# Minibinder edits against an anti-sigma factor antagonist

The target is an anti-sigma factor antagonist from Mycobacteriales.

Target sequence: MKADSFEPVVVDDDQDASPAGRALALISTRRDQLTILTAHGSIDLLTVPRLGAAVLEAASGQPRGLIIDLTATDFLASSGIAALLAARDTITPSGRFGLVGDHPAITRPLQMTGFDRTLALYATLADAFAAMTQD

Starting binder sequence: PSRIEIIKRIRRRFKEYMKEHKMTEQDLFRFLKKKDIKAAFIFLDFMQILDRYDGNKIDDDEAEDLVKEYESFPSFKDEDEFFKLLQ

This is the structural model for those sequences.
Amino acid sequence: MKADSFEPVVVDDDQDASPAGRALALISTRRDQLTILTAHGSIDLLTVPRLGAAVLEAASGQPRGLIIDLTATDFLASSGIAALLAARDTITPSGRFGLVGDHPAITRPLQMTGFDRTLALYATLADAFAAMTQD
Amino acid sequence: PSRIEIIKRIRRRFKEYMKEHKMTEQDLFRFLKKKDIKAAFIFLDFMQILDRYDGNKIDDDEAEDLVKEYESFPSFKDEDEFFKLLQ
């Protein structure tokens, strides 16, 4: 019954075809030339286009780096992993790319596929920020 | 049987295969990927769905809705299609 908990989210929510309460809400913030996309909910076949659109918008601003914060993401399907790889390819080499997530819904699928080493995965946003703002 | 019960049977059979052949989950994923790349990724997604279901983070209806998204993939139709990948 917690769909209302996402109503304050800045991200466009005109796509509501998700069955049974699965949704993706994205919050974009900026700090020190980095864009941080915070993802709430599920990254799956139905929501991946919304993530892709947010990445393209973030990339158009030519940030020094993009962090996708998956701390509040409760499901990462294989299509989501593909979208994260595409996001990295969109930002690099001109910018830096990183992920944040420390819970099994994120770490397990990335580790099982071996993409945890290919995608820069940090345990915390602070760790990602420290690594991506170094000279 | 329900879609969830079919996926549980798939998980059990593949875990038995892993134990018999001393494979990690990553080894199994690579093995399946060589046979059928779509099936390998569908299997990964099913394992994540079952983890949430077993942990009571989603109910029967939510689990069925998630699995329903894979109905259009030919290799999903029944557990026998997945078991052919082990041969």

Structures and outcomes alike come from computation rather than experiment.

1. Changing aspartate 45 to leucine, in the binder's third helix, ranks worse than the starting design. Asp45 rests against target Ala77 and Ser78 and hydrogen-bonds to both the backbone and side chain of Ser78. The variant cannot be placed reliably on the target, plausibly because leucine's side chain can form neither bond.

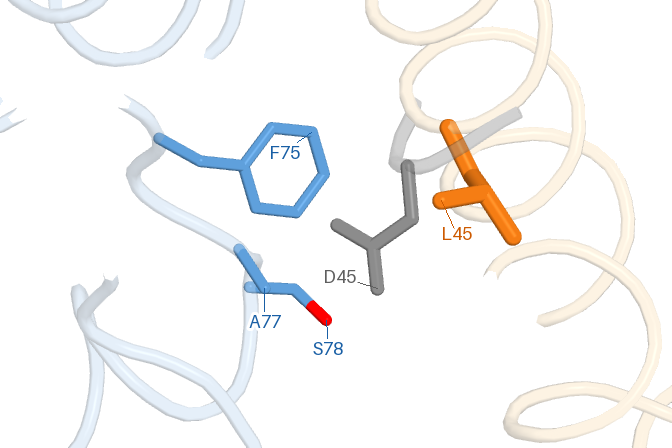
Aspartate 45 to leucine near target Ala77 and Ser78, with the old side chain gray, the new one orange and target residues blue. The close-ups each come from a single predicted structure, whose polar contacts are dashed; a bond that most other predictions lack is treated as absent in the text.

2. Leucine 44 to alanine, glutamine 48 to aspartate, arginine 52 to lysine and glutamate 69 to aspartate together lower predicted affinity. The original residues reach target Met112, Leu76, Asp74 and Arg22, respectively. Every replacement is shorter and may fall short of its partner, but the new binding position is uncertain and no edit can be singled out.

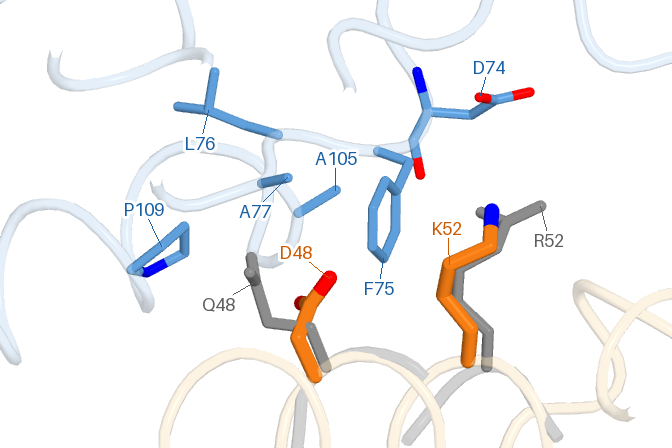
Glutamine 48 to aspartate and arginine 52 to lysine, overlaid on the earlier pose near target Asp74, Phe75 and Leu76.

3. Glutamine 48 to lysine, in the third helix, is predicted to be very damaging. Gln48 lies against target Phe75 and Pro109 and hydrogen-bonds to the Leu76 backbone. Lysine's contacts are unresolved, but a charge probably suits these nonpolar neighbours poorly.

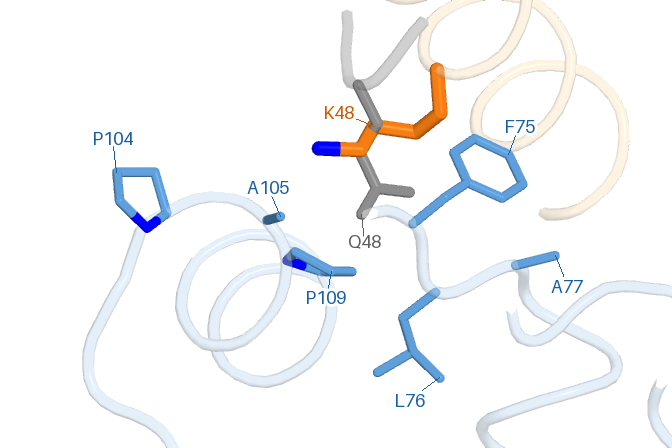
Glutamine 48 to lysine near target Phe75, Leu76 and Pro109.

4. With glutamate 25 to arginine, phenylalanine 41 to methionine and glutamate 69 to leucine, the variant ranks far worse. Binder Glu25 and Glu69 form salt bridges with target Arg108 and Arg22, respectively, while Phe41 touches target Ser78. Reversing the charge opposite Arg108 could cause repulsion, though there is no dependable model of the complex and the edits are not separated.

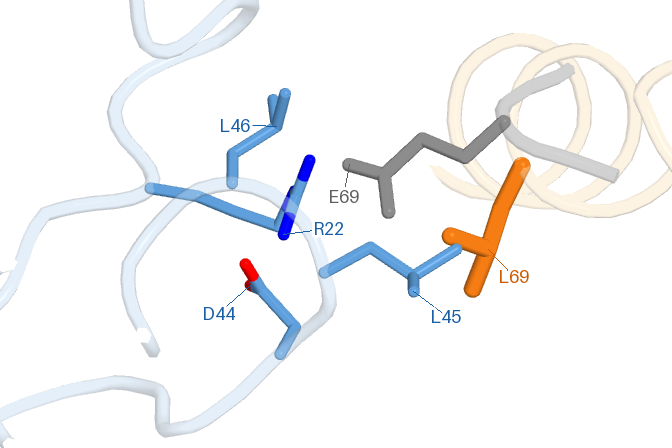
Glutamate 69 to leucine, overlaid on the earlier pose near target Arg22, Asp44 and Leu46.

5. Predicted affinity is lower for the combination of phenylalanine 41 to valine, leucine 44 to tyrosine, glutamine 48 to glutamate and glutamate 62 to aspartate. The bound arrangement is unclear. Tyrosine may crowd target Met112, which Leu44 touches, and position 48 again gains a charge beside target Phe75. Binder Glu62 has no lasting contact to lose.

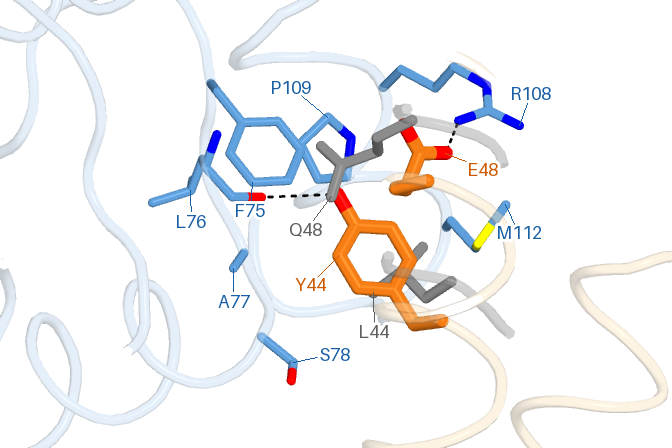
Glutamine 48 to glutamate and leucine 44 to tyrosine near target Phe75, Pro109 and Met112.

6. Isoleucine 49 to phenylalanine, aspartate 65 to valine, leucine 66 to glutamine and glutamate 69 to isoleucine together rank much worse. Binder Ile49 meets target Phe75, while Leu66 and Glu69, in the fourth helix, both engage target Arg22. Reshaping these contacts at once may spoil the fit, but the replacements cannot be located with confidence.

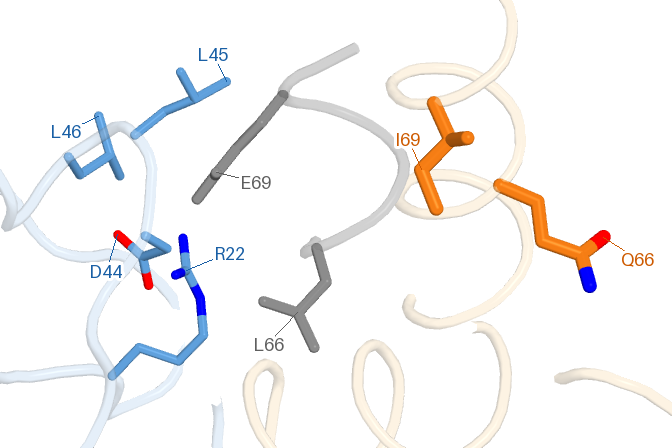
Glutamate 69 to isoleucine and leucine 66 to glutamine, overlaid on the earlier pose near target Arg22 and Leu46.

7. Three third-helix edits, phenylalanine 41 to isoleucine, leucine 44 to phenylalanine and aspartate 45 to glutamate, give much lower predicted affinity. The original residues cover target Ala77, Ser78 and Met112, and no clear binding mode emerges without them. Glutamate keeps the charge but may be too long for the Ser78 hydrogen bonds, although the other edits could also be responsible.

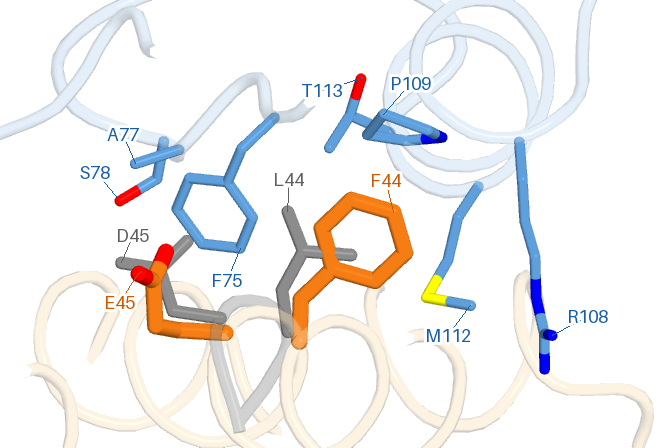
Aspartate 45 to glutamate and leucine 44 to phenylalanine, overlaid on the earlier pose near target Ser78 and Met112.

8. Aspartate 65 to isoleucine, in the fourth helix, is predicted to be damaging. Asp65 only grazes target Ala20, and the variant's placement is uncertain, so the contacts do not explain the result.

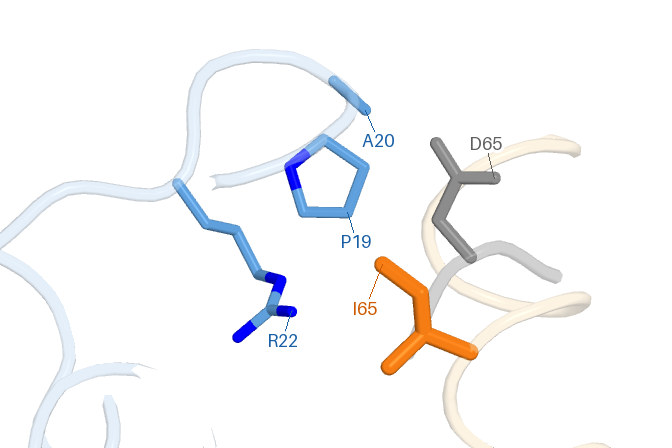
Aspartate 65 to isoleucine, overlaid on the earlier pose near target Pro19, Ala20 and Arg22.

9. A variant carrying glutamate 25 to aspartate, aspartate 45 to tyrosine, glutamate 62 to aspartate and aspartate 65 to glutamate ranks far worse. Its contacts cannot be assigned reliably. A bulky ring at 45 may disrupt bonding to target Ser78, and a shorter acid at 25 may reach target Arg108 less easily.

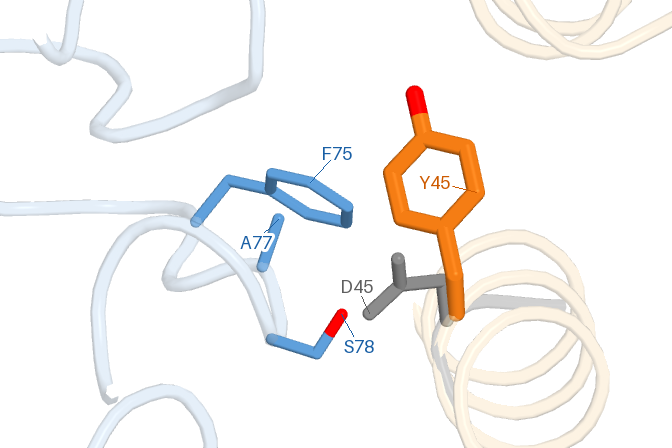
Aspartate 45 to tyrosine, overlaid on the earlier pose near target Ala77 and Ser78.

10. Isoleucine 49 to phenylalanine, on its own, ranks worse. Ile49 sits against target Phe75, whereas the new ring keeps no consistent contact, suggesting that its shape fits poorly. Elsewhere, binder Arg52 gains a hydrogen bond to target Ser42, and binder Glu69 loses contact with target Leu46.

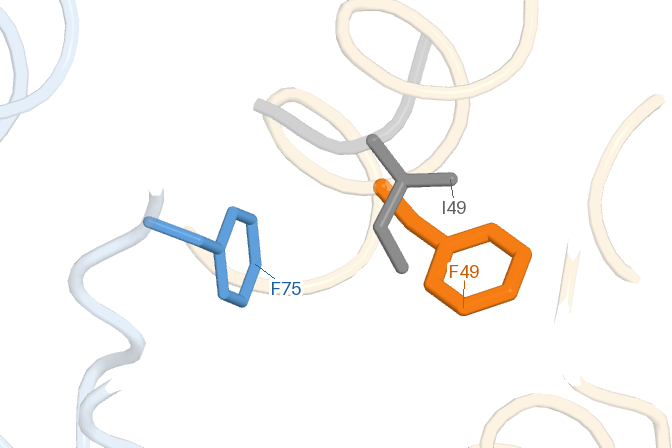
Isoleucine 49 to phenylalanine near target Phe75.

11. Aspartate 45 to phenylalanine lowers predicted affinity sharply, and no trustworthy complex results. Like leucine, phenylalanine has no side-chain group to hydrogen-bond with target Ser78. The two single edits suggest that this site needs a small polar partner more than added hydrophobic surface.

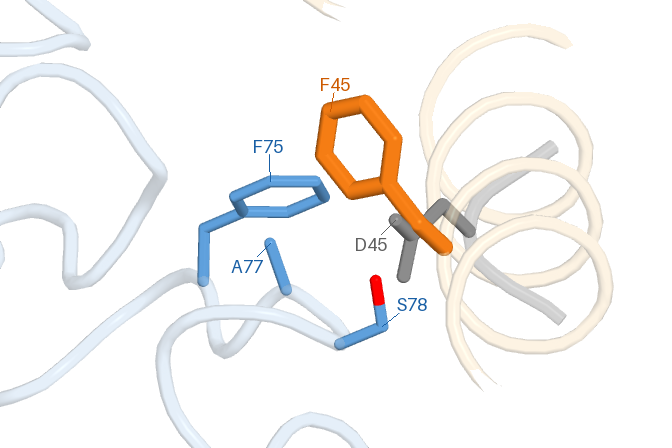
Aspartate 45 to phenylalanine near target Phe75, Ala77 and Ser78.

12. Leucine 66 to methionine, in the fourth helix, is predicted to be advantageous and gives the best design so far. Met66 retains leucine's contact with target Arg22 and also reaches target Phe75. Its longer, flexible chain probably lets it span both. The edit is carried forward.

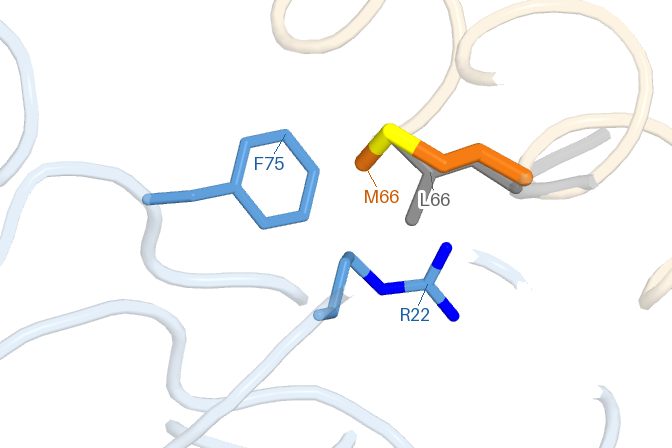
Leucine 66 to methionine near target Arg22 and Phe75, with the old binder overlaid on the new pose.

13. Isoleucine 42 to phenylalanine, in the third helix, is predicted to be tolerated, ranking about level with the best design so far. Neither side chain makes sustained contact with the target, which may explain the lack of effect. The edit is not kept.

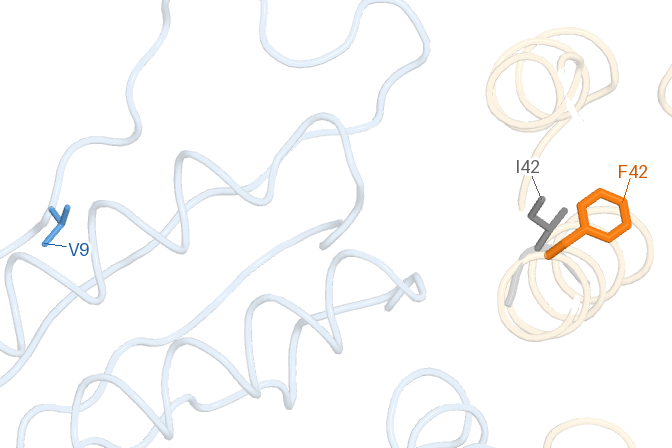
Isoleucine 42 to phenylalanine, shown with target Val9.

14. Lysine 38 to valine, phenylalanine 41 to valine and isoleucine 49 to tryptophan together rank far worse than the best design so far. Position 38 still lacks a steady partner, while 41 and 49 still touch target Ser78 and Phe75, respectively. Binder Glu69 loses its salt bridge with target Arg22 and gains contact with target Leu45. Tryptophan's bulk may shift the interface, but its effect is not isolated.

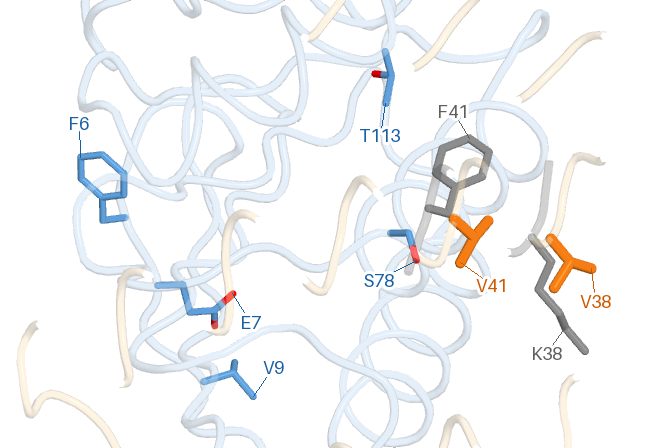
Phenylalanine 41 to valine and lysine 38 to valine, shown with target Phe6, Val9 and Ser78.

15. With phenylalanine 29 to tyrosine, glutamate 69 to leucine and phenylalanine 73 to tyrosine, predicted affinity is higher, and all three edits join Met66 in the best design so far. Position 29, in the second helix, stays against target Met112 and Thr113, while loop position 73 has no persistent contact before or after. Leu69 gives up the salt bridge with target Arg22 but still touches target Leu46, which may prefer a nonpolar neighbour. The same edit was in variant 4, however, and the contacts do not reveal which change helps.

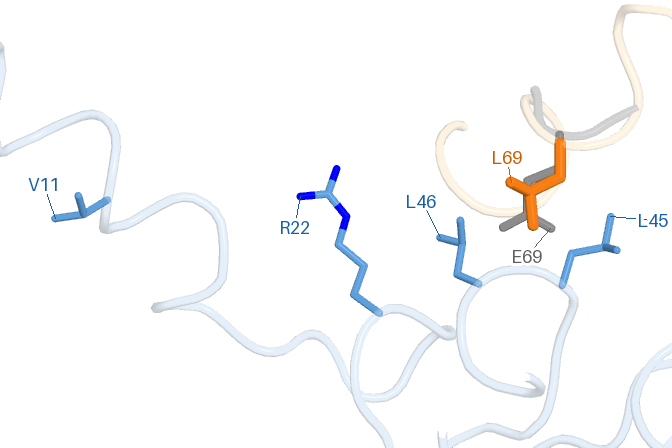
Glutamate 69 to leucine near target Arg22, Leu45 and Leu46.

16. Phenylalanine 41 to glutamine, glutamine 48 to isoleucine and aspartate 51 to glutamate are together predicted to be severely damaging. The original residues contact target Ser78, the Phe75–Pro109 patch and Arg108, respectively, and the new arrangement is uncertain. Isoleucine's branch near the backbone may fit awkwardly, or the longer acid may disturb the salt bridge with Arg108.

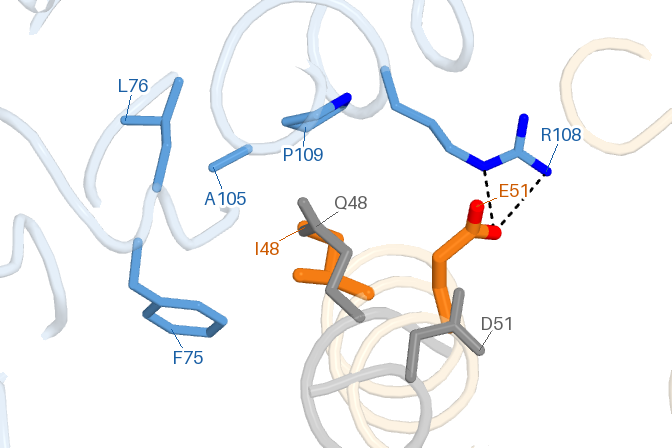
Glutamine 48 to isoleucine and aspartate 51 to glutamate near target Phe75, Arg108 and Pro109.

17. Isoleucine 37 to proline, phenylalanine 41 to asparagine, glutamine 48 to leucine and lysine 68 to alanine together rank better, and all are kept. Leu48 loses the hydrogen bond to the backbone of target Leu76, but retains Phe75 and Pro109 and adds Arg108, so nonpolar packing may compensate. Asn41 still touches target Ser78, and positions 37 and 68 remain without stable contacts. Binder Tyr70 gains contact with target Leu45, while binder Tyr29 and Leu44 lose target Met112 and Pro109, respectively. No single edit can take the credit.

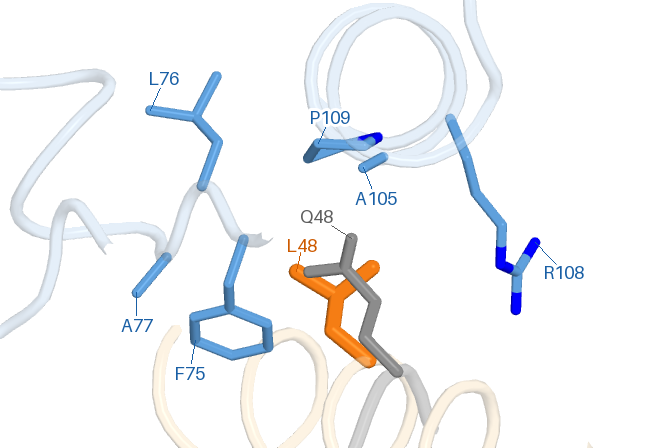
Glutamine 48 to leucine near target Phe75, Leu76, Arg108 and Pro109.

Variant 17 is the best design overall. It ranks far better than the start, has a confidently predicted interface, and combines the edits of variants 12, 15 and 17.

Final binder sequence: PSRIEIIKRIRRRFKEYMKEHKMTEQDLYRFLKKKDPKAANIFLDFMLILDRYDGNKIDDDEAEDMVALYESYPSFKDEDEFFKLLQ

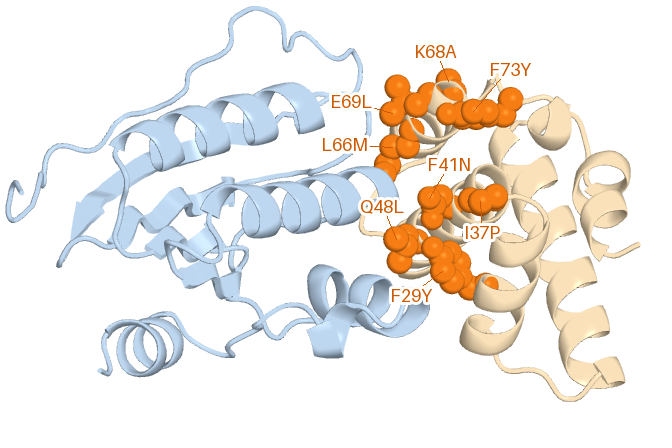
The final complex, with the target pale blue, the binder pale orange and side chains that differ from the start as orange spheres.

The predictions favor an interface built around the binder's third helix. Asp45 supplies a short hydrogen-bond acceptor for target Ser78. Aliphatic side chains at 44, 48 and 49 cover target Met112, Pro109 and Phe75, and a flexible methionine at 66, the only edit shown to help alone, spans target Arg22 and Phe75. Tyrosines at 29 and 70 rest on target Thr113 and Leu45. Complementary charges complete the site: binder Glu25 and Asp51 pair with target Arg108, and binder Arg52 with target Asp74.

The predictions disfavor hydrophobic or bulky replacements for Asp45, lysine at 48, phenylalanine at 49 and isoleucine at 65. Combined edits suggest, less firmly, avoiding acids at 48, tryptophan at 49 and a positive charge at 25. The ring at 41, the hydrogen bond from 48 and the salt bridge from 69 all appear dispensable in suitable combinations.